# Side-Chain Edits in a Minibinder for the Endoribonuclease YbeY

The binder covers a mixed surface of its target: an exposed strand edge, a greasy patch with aromatic rings beside it, and a rim of charged residues and histidines. The target is the endoribonuclease YbeY from Alphaproteobacteria, a bacterial enzyme known for its role in ribosomal RNA processing. Every structure and outcome below was computed from modeled complexes, not measured.

Target sequence: MTLEFIVKDQRWAVLLEEAQDTLTDLYLTLLSDHNINQENVEISVMLTDDAEIQDLNHRYRNKDQATDVLSFQQYEDIDTIQAALSLHKISLGDIILSYDTLVKNAESQKKSHGNHFIHLFVHGMLHLLGYDHEHNEEAHEMEQCEIKLLAGYGISDPYRIG

Starting binder sequence: REEVDSPFYPKFDLSKLTRIEIEEDDDDDDDYYLYLYFDDGTVIFLNSNGTAKIYDKDGDDPFFFSPGSLSIEDGYIEIEIRAKI

Backbone model:
């Protein structure tokens, strides 16, 4: 399997078991939508806690605080990805998730833990594919992609609550 | 939450290497895996196809993440890290 989950905190075990089929389907759909053969790419998803993600966020973004998701993007954009794929198999990068912040944010926003997990995975995958939210038009495009993909799994718009 | 950061470019001093391991891919004679071990516990993995990963170890538990790009100059490895939230 080209999608690897690394469980560093056992509190993730049930969430991962329940979401794993959906995450796999979304992974393959995202690759297909971007014309990427899944046999030629890999990613890793590290399922950890606030302490580890805070340390990584501090070291590599100079922000000494936890976050719910952190992506380490290997390629700048889809054009660079396609150029690399013409030469060899590649890693798109890594997605890091914190259980503590995920649960806190999901409960604060009145979302199920599983639906929030799935959204954060899609969000991280889009970063690995070169999407960003630095500017309004970029953010809108990324958010619309998230909304469309999640709707296919019965998950409501994560940017509209209530 | 929206946050924009420049990529970080940490440098790894090659004079701090403590061990180098080279492994051949049994299925392809031209593929090699190179592991560079540093005295602070950092391990840099490189393969012949241009894929790089950085292992950030605090003891025996490896952590993997993929840098954006990597260059070697004047006795240092400089790594571009694109970390996004």
């Amino acid at each position: 399997m080209t999608l690897e989950f690394i469980v560093k905190d056992q509190r993730w075990a049930v969430l991962l078991e329940e979401a794993q089929d959906t995450l796999t389907d979304l992974y393959l759909t995202l690759l297909s939508d971007h014309n990427i053969n899944q046999e030629n790419v890999e990613i890793s998803v590290m399922l950890t806690d606030d302490a580890e993600i805070q340390d990584l966020n501090h070291r590599y973004r100079n922000k000494d605080q936890a976050t719910d998701v952190l992506s380490f993007q290997q390629y700048e954009d889809i054009d660079t990805i396609q150029a690399a794929l013409s030469l060899h198999k590649i890693s798109l990068g890594d997605i890091i998730l914190s259980y503590d912040t995920l649960v806190k944010n999901a409960e604060s926003q009145k979302k199920s833990h599983g639906n929030h997990f799935i959204h954060l995975f899609v969000h991280g995958m889009l970063h690995l594919l070169g999407y960003d939210h630095e500017h309004n038009e970029e953010a809108h495009e990324m958010e619309q992609c998230e909304i469309k993909l999640l709707a296919g799994y019965g998950i409501s718009d994560p940017y509209r609550i209530g | 939450r929206e946050e924009v950061d420049s990529p970080f470019y940490p440098k790894f001093d090659l004079s701090k290497l403590t061990r180098i391991e080279i492994e051949e891919d049994d299925d392809d004679d031209d593929d090699y895996y190179l592991y560079l071990y540093f005295d602070d516990g950092t391990v840099i993995f490189l393969n012949s196809n241009g894929t790089a990963k950085i292992y950030d170890k605090d003891g025996d538990d490896p952590f993997f993440f993929s840098p954006g790009s990597l260059s070697i100059e004047d006795g240092y490895i400089e790594i571009e890290i694109r970390a996004k939230i």

In the starting model, the binder's last strand paired with the target's strand edge, where binder Arg82 and Lys84 bonded through their backbones to target Gln73 and Ser71. Binder Phe65 and Ile81 covered target Tyr60 and Phe72. Binder Lys84 also formed a salt bridge with target Asp132, and the backbone of binder Ile85 reached target His123, His127 and His133. Each variant was compared with the working design, which was replaced only when a variant was predicted to be better.

## Arg1→Lys, Glu2→Lys and Glu3→Arg

When Arg1→Lys, Glu2→Lys and Glu3→Arg were applied, contact with the target was predicted to persist about unchanged, and the working design was kept. These loop residues had only brushed target His133 and Arg61. Afterward Lys1 had no steady contact, while Lys2 and Arg3 lay loosely near target Glu134. Such marginal contacts probably contributed little with either charge.

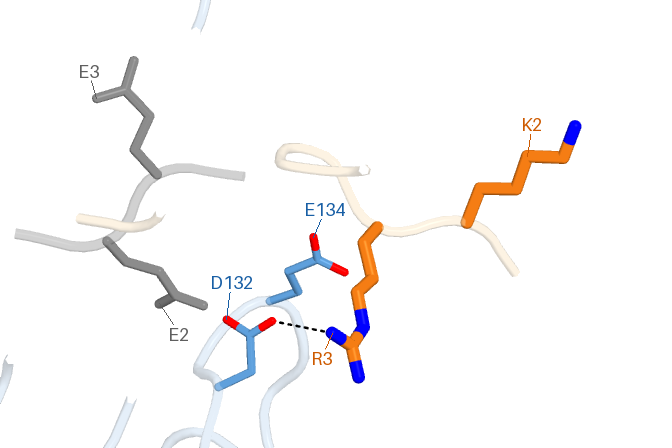
Close-up of Glu2→Lys and Glu3→Arg near target Asp132 and Glu134, with the old side chains gray, the new ones orange and the target's residues blue; the old binder is laid onto the new pose. Dashes in these pictures mark polar contacts in a single prediction; the text goes by what most predictions agree on, which may be fewer bonds.

## Glu2→His and Glu3→Asp

The Glu2→His and Glu3→Asp edits were predicted to spare affinity for the target, leaving it about the same, and were not carried forward. His2 lost Glu2's loose contact with target His133, whereas Asp3 stayed near target Arg61, as Glu3 had. Asp is shorter than Glu but keeps the negative charge, which may be why little changed there.

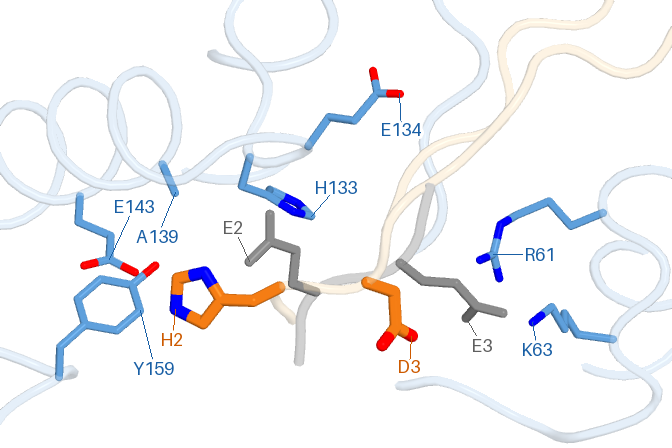
Close-up of Glu2→His and Glu3→Asp, with target residues including Arg61, His133 and Glu134.

## Glu2→Asn, Glu3→Asp and Phe65→Ile

Bearing the Glu2→Asn, Glu3→Asp and Phe65→Ile substitutions, the binder was predicted to bind the target with about the same strength, so the working design stood. Phe65, in a loop, had packed against target Tyr60, Phe72 and Asp94. Ile65 kept both aromatic neighbors and exchanged Asp94 for Leu56. One hydrophobic side chain had replaced another, a plausible reason for the small effect.

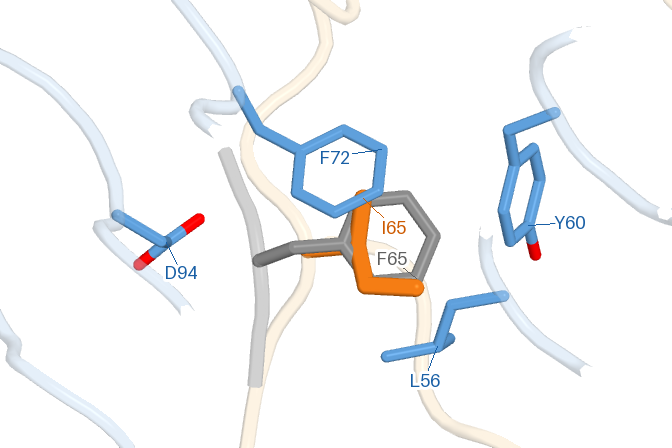
Close-up of Phe65→Ile with target Leu56, Tyr60, Phe72 and Asp94.

## Phe65→Tyr and Ile81→Leu

When Phe65→Tyr and Ile81→Leu were applied, contact with the target was predicted to weaken greatly, and neither edit was kept. Both original side chains had packed on target Tyr60 and Phe72. The model no longer placed the binder reliably, so new contacts could not be compared. Tyr's added hydroxyl may have suited the greasy surroundings poorly, but the two edits were not separated.

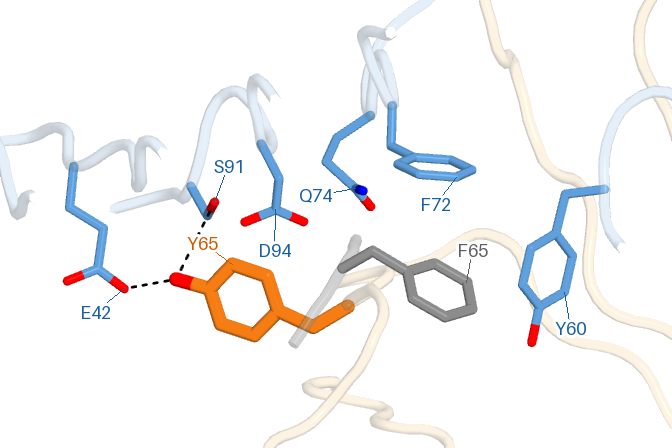
Close-up of Phe65→Tyr, with target residues including Tyr60, Phe72 and Asp94.

## Glu3→Lys, Ile81→Asn and Lys84→Glu

The Glu3→Lys, Ile81→Asn and Lys84→Glu edits were predicted to compromise affinity for the target severely, and the working design was retained. Ile81 had packed on target Tyr60 and Phe72, and Lys84 had formed a salt bridge with target Asp132. Asn brought polarity to the first site and Glu a negative charge to face Asp132 at the second. Either could have hurt, but the binder's placement was too uncertain to show which did.

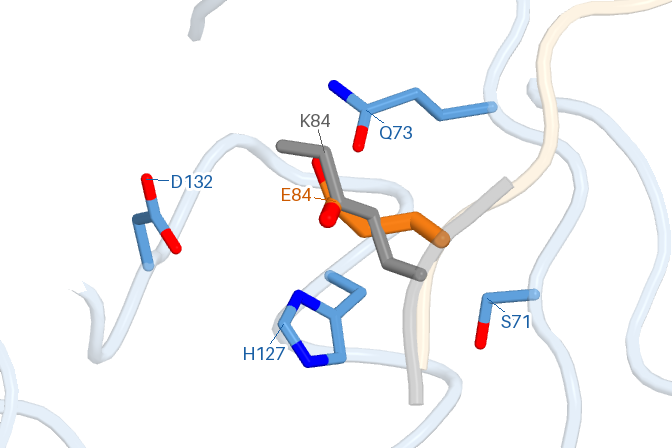
Close-up of Lys84→Glu with target Ser71, Gln73, His127 and Asp132.

## Asp56→Glu, Arg82→His and Ala83→Phe

Bearing the Asp56→Glu, Arg82→His and Ala83→Phe substitutions, the binder was predicted to bind the target far less strongly, and it was set aside. Asp56 had formed a salt bridge with target Arg59, Arg82 had contacted target Gln73, Gln74 and Glu76, and Ala83 had packed against target Arg61 and Phe72. Phe is much bulkier than Ala and may have crowded the paired strands. With no dependable placement, the cause remained unresolved.

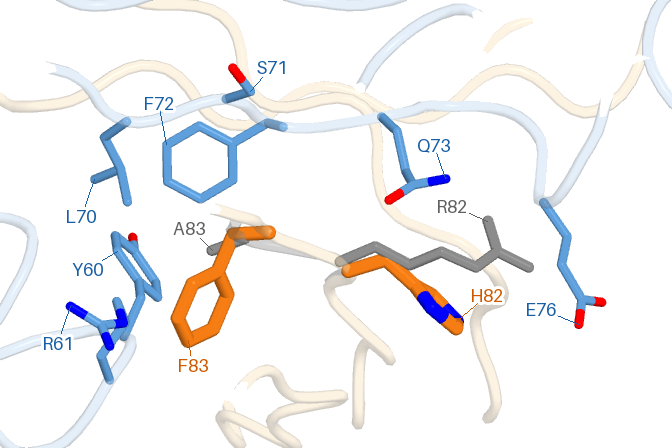
Close-up of Arg82→His and Ala83→Phe, with target residues including Arg61, Phe72, Gln73 and Glu76.

## Phe8→Leu, Asp56→Asn and Pro67→Ala

When Phe8→Leu, Asp56→Asn and Pro67→Ala were applied, contact with the target was predicted to strengthen, and all three became part of the working design. Leu8 still packed on target Tyr60 and added Arg61. Asn56 gave up the salt bridge with target Arg59 for a hydrogen bond to Tyr60. Ala67 formed a backbone hydrogen bond to target Gln74, where Pro67 had made only loose contact; losing proline's constrained backbone may have helped. Elsewhere, binder Lys53 lost its salt bridge with target Asp94. The gain belonged to the set, not to any one edit.

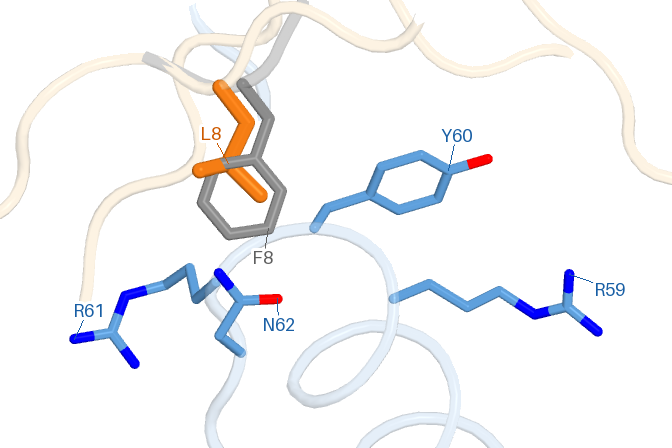
Close-up of Phe8→Leu with target Arg59, Tyr60, Arg61 and Asn62.

## Asn49→Tyr and Thr51→Ala

The Asn49→Tyr and Thr51→Ala edits were predicted to boost affinity for the target, and both were carried forward. Asn49 and Tyr49 each packed on target His88 from a binder loop, but Tyr offers a larger, aromatic surface, a possible source of the improvement. On the neighboring strand, Ala51 only grazed target Gln74, against which Thr51 had packed. That reduction evidently did not prevent a net gain, though the separate effects were unknown.

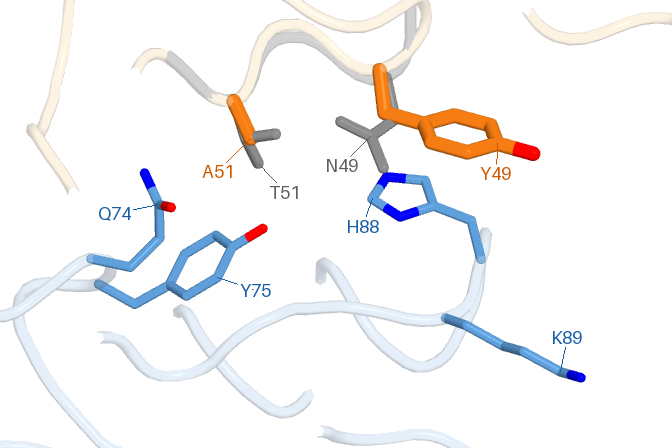
Close-up of Asn49→Tyr and Thr51→Ala with target Gln74, Tyr75, His88 and Lys89.

## Asp58→His and Ile81→Met

Bearing the Asp58→His and Ile81→Met substitutions, the binder was predicted to bind the target less strongly, so the working design was unchanged. Asp58 had no steady contact with the target, and His58 packed only on the binder's own Asp55. Met81 touched the same target residues as Ile81, Tyr60 and Phe72. The contacts therefore did not explain the decline.

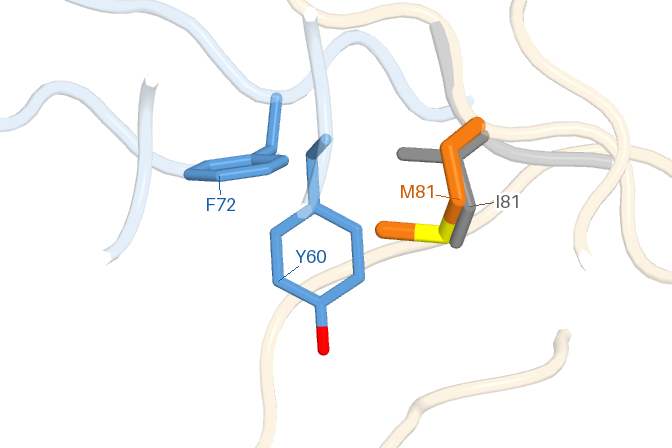
Close-up of Ile81→Met with target Tyr60 and Phe72.

## Tyr55→Ala and Gly68→Thr

When Tyr55→Ala and Gly68→Thr were applied, contact with the target was predicted to strengthen, and both edits entered the working design. Tyr55 had barely met target Tyr60, and Ala55 had no steady contact. Gly68, which had skimmed target Gln74, became a Thr that packed on Gln73, Gln74 and Tyr75. The side chain that glycine lacks probably supplied this new surface. Binder Arg82 also gained a salt bridge with target Glu76, although the pair of edits could not be credited individually.

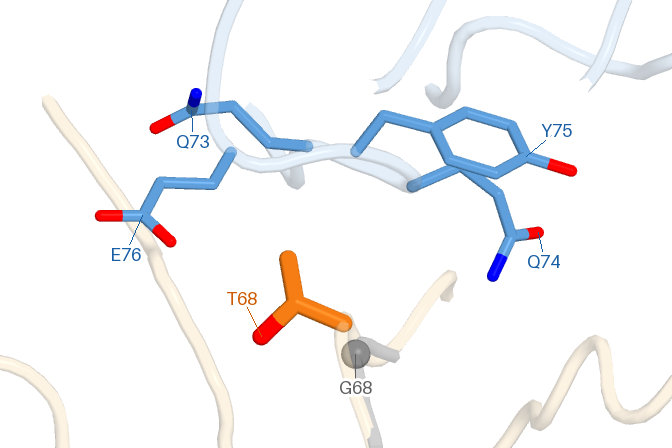
Close-up of Gly68→Thr with target Gln73, Gln74, Tyr75 and Glu76.

## Ser66→Ala and Ile85→Val

The Ser66→Ala and Ile85→Val edits were predicted to spare affinity for the target, which stayed about the same, and were not adopted. Ala66 lost the side-chain hydrogen bonds of Ser66 to target Gln74 and Asp94 but kept its packing and its backbone bond to Asp94. Val85 retained every contact of Ile85, including backbone bonds to target His123, His127 and His133. That surviving backbone network may account for the tolerance.

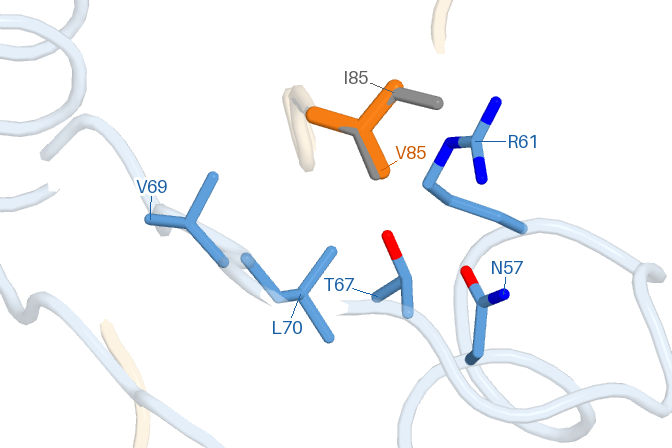
Close-up of Ile85→Val, with target residues including Arg61, Thr67 and Leu70.

## Phe65→Leu and Ala83→Gln

Bearing the Phe65→Leu and Ala83→Gln substitutions, the binder was predicted to bind the target far less strongly, and the working design remained in place. Phe65 now packed on target Met46, Leu56, Phe72 and Ile96; Leu65 lost Met46 and Leu56 while gaining Tyr60. Gln83 kept Ala83's contacts with target Arg61 and Phe72 and added Tyr60. Leu's smaller surface may have covered the greasy patch less well, but Gln's extra bulk was an equally open explanation.

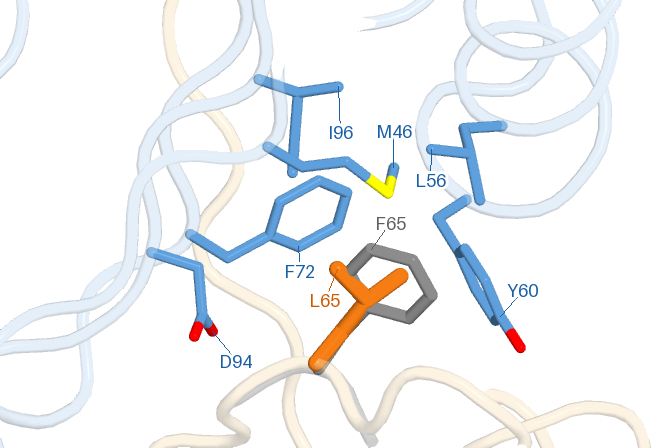
Close-up of Phe65→Leu, with target residues including Met46, Leu56, Phe72 and Ile96.

## Ser66→Asp and Thr68→Ala

When Ser66→Asp and Thr68→Ala were applied, contact with the target was predicted to weaken, and neither edit was retained. Asp66 gained hydrogen bonds to target Ser91 and the backbone of Gly93, but placed its negative charge close to target Asp94. Repulsion there was a likely cost. Ala68 also lost Thr68's packing on target Gln73, Gln74 and Tyr75, so the decline could not be assigned to one position.

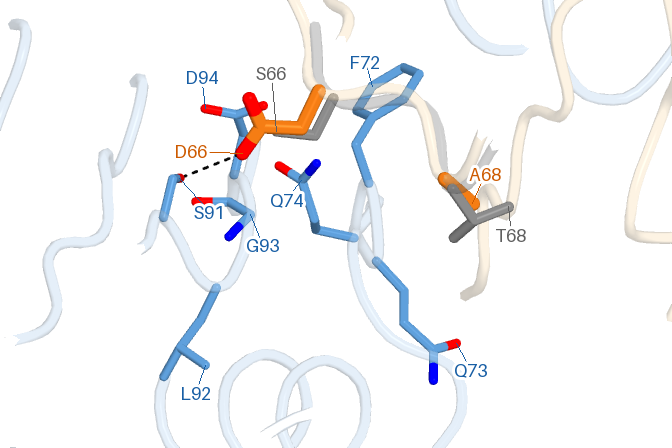
Close-up of Ser66→Asp and Thr68→Ala, with target residues including Gln73, Gln74, Gly93 and Asp94.

## Leu8→Gln and Ile85→His

The Leu8→Gln and Ile85→His edits were predicted to spare affinity for the target, with little overall change, and the working design was kept. Gln8 still packed on target Tyr60 and added a hydrogen bond to Asn62. His85 dropped the packing on target Arg61 but bonded to Thr67 and Asp68, while its backbone bonds to the three histidines persisted. New polar contacts may have offset the lost hydrophobic surface.

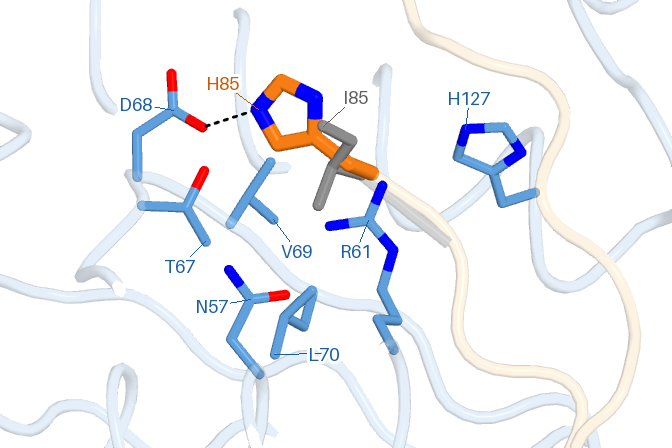
Close-up of Ile85→His, with target residues including Arg61, Thr67, Asp68 and His127.

## Glu3→Asp and Ser66→Ala

Bearing the Glu3→Asp and Ser66→Ala substitutions, the binder was predicted to bind the target with about the same strength, and the edits were not carried forward. Asp3 formed a salt bridge with target Arg61, whereas Glu3 had only brushed His133. Ala66 gave up side-chain hydrogen bonds to target Gln74 and Asp94 but preserved the backbone bond to Asp94. The gain and loss may have balanced.

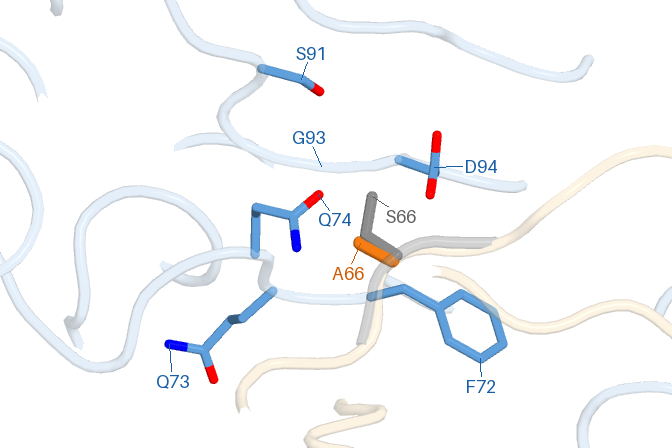
Close-up of Ser66→Ala, with target residues including Phe72, Gln74, Ser91 and Asp94.

## Val4→Tyr and Ile85→Gln

When Val4→Tyr and Ile85→Gln were applied, contact with the target was predicted to persist about unchanged, and the working design stood. Val4 had no steady contact, while Tyr4 packed on target Glu134. Gln85 replaced packing on target Thr67 with hydrogen bonds to Thr67 and Arg61, and its backbone still reached the three histidines. Position 85 could apparently exchange hydrophobic for polar contact at little net cost.

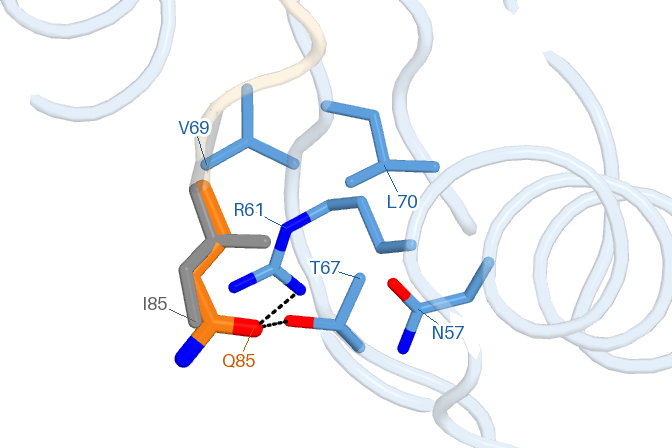
Close-up of Ile85→Gln, with target residues including Arg61, Thr67 and Leu70.

## Lys53→Gln and Phe65→Leu

The Lys53→Gln and Phe65→Leu edits were predicted to compromise affinity for the target, so neither was adopted. Lys53 had only loose contact with target Gln74 and Ser91, and Gln53 had none that was steady. Leu65 kept target Leu56 and Phe72, lost Met46 and Ile96, and gained Tyr60 and Asp94. Replacing a large aromatic ring with a smaller side chain was the likelier cause, though not an isolated one.

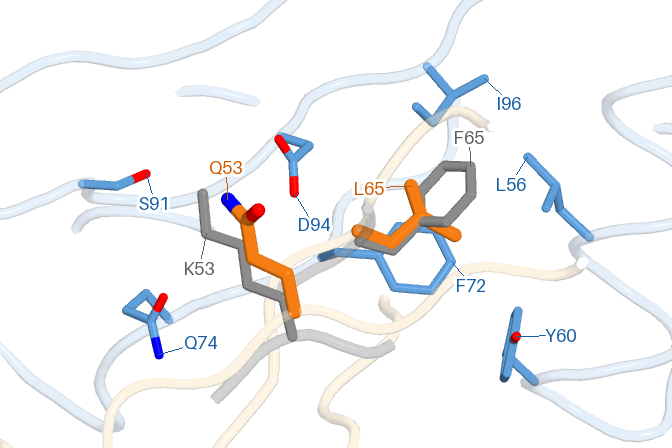
Close-up of Phe65→Leu and Lys53→Gln, with target residues including Leu56, Phe72, Asp94 and Ile96.

## Ala67→Gly and Lys84→Ile

Bearing the Ala67→Gly and Lys84→Ile substitutions, the binder was predicted to bind the target less strongly, and the working design was left as it was. Gly67 preserved the backbone bond to target Gln74. Ile84 kept its strand pairing with target Ser71 and its packing on His127, but lost the salt bridge with Asp132 and the side-chain hydrogen bond to Gln73. An uncharged side chain cannot replace that salt bridge, a probable contributor to the decline.

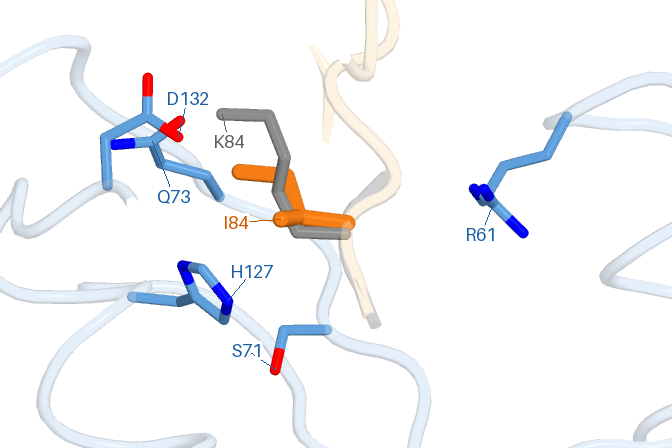
Close-up of Lys84→Ile, with target residues including Gln73, His127 and Asp132.

## The Overall Best Design

The best design was the variant that introduced Tyr55→Ala and Gly68→Thr on top of the earlier accepted edits: Phe8→Leu, Asn49→Tyr, Thr51→Ala, Asp56→Asn and Pro67→Ala. It was predicted to bind far better than the starting design, with a confidently modeled interface. Whether it binds in reality is unknown.

Final binder sequence: REEVDSPLYPKFDLSKLTRIEIEEDDDDDDDYYLYLYFDDGTVIFLNSYGAAKIANKDGDDPFFFSATSLSIEDGYIEIEIRAKI

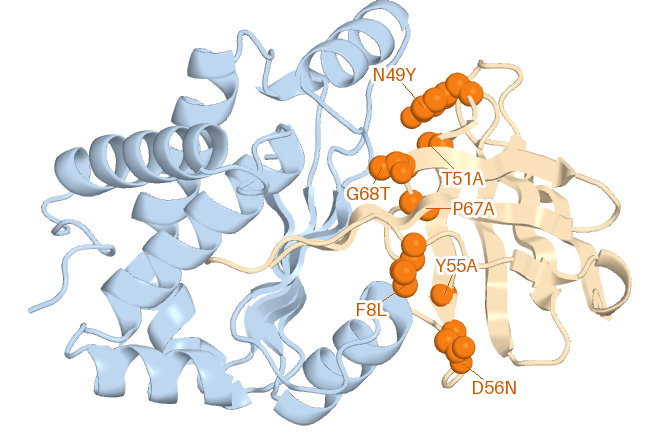
The whole final complex, with the target pale blue, the binder pale orange and the side chains that differ from the start shown as orange spheres.

## What This Target Wants from a Binder

The predictions favor a binder strand paired with target Ser71 and Gln73, with hydrophobic side chains beside it. At position 65, a large hydrophobic residue suits the patch around target Leu56 and Phe72. Phe was the safest choice: Ile was tolerated in the starting background, Leu accompanied a decline twice, and Tyr accompanied a severe one. Position 81 favors Ile against target Tyr60 and Phe72; Leu, Asn and Met all appeared in weaker variants, though never alone.

Position 84 favors a positive charge facing target Asp132, since both Glu and Ile accompanied losses. Position 83 favors a small residue, as Phe and Gln each appeared in sharply weaker variants. Around target Gln74, the predictions support Ala67 and Thr68, and an aromatic Tyr49 suits His88. These preferences are provisional because the edits came in groups.

Other positions are more forgiving. Position 85 accepted Val, His and Gln while its backbone held target His123, His127 and His133. Ser66 could become Ala, but Asp is best avoided beside target Asp94. Position 8 accepted Leu or Gln against target Tyr60, and most changes at the binder's first few residues mattered little. Overall, the predictions favor protecting the strand pairing and greasy core, matching charge at the rim, and avoiding bulk at position 83 or negative charge near target Asp94 and Asp132.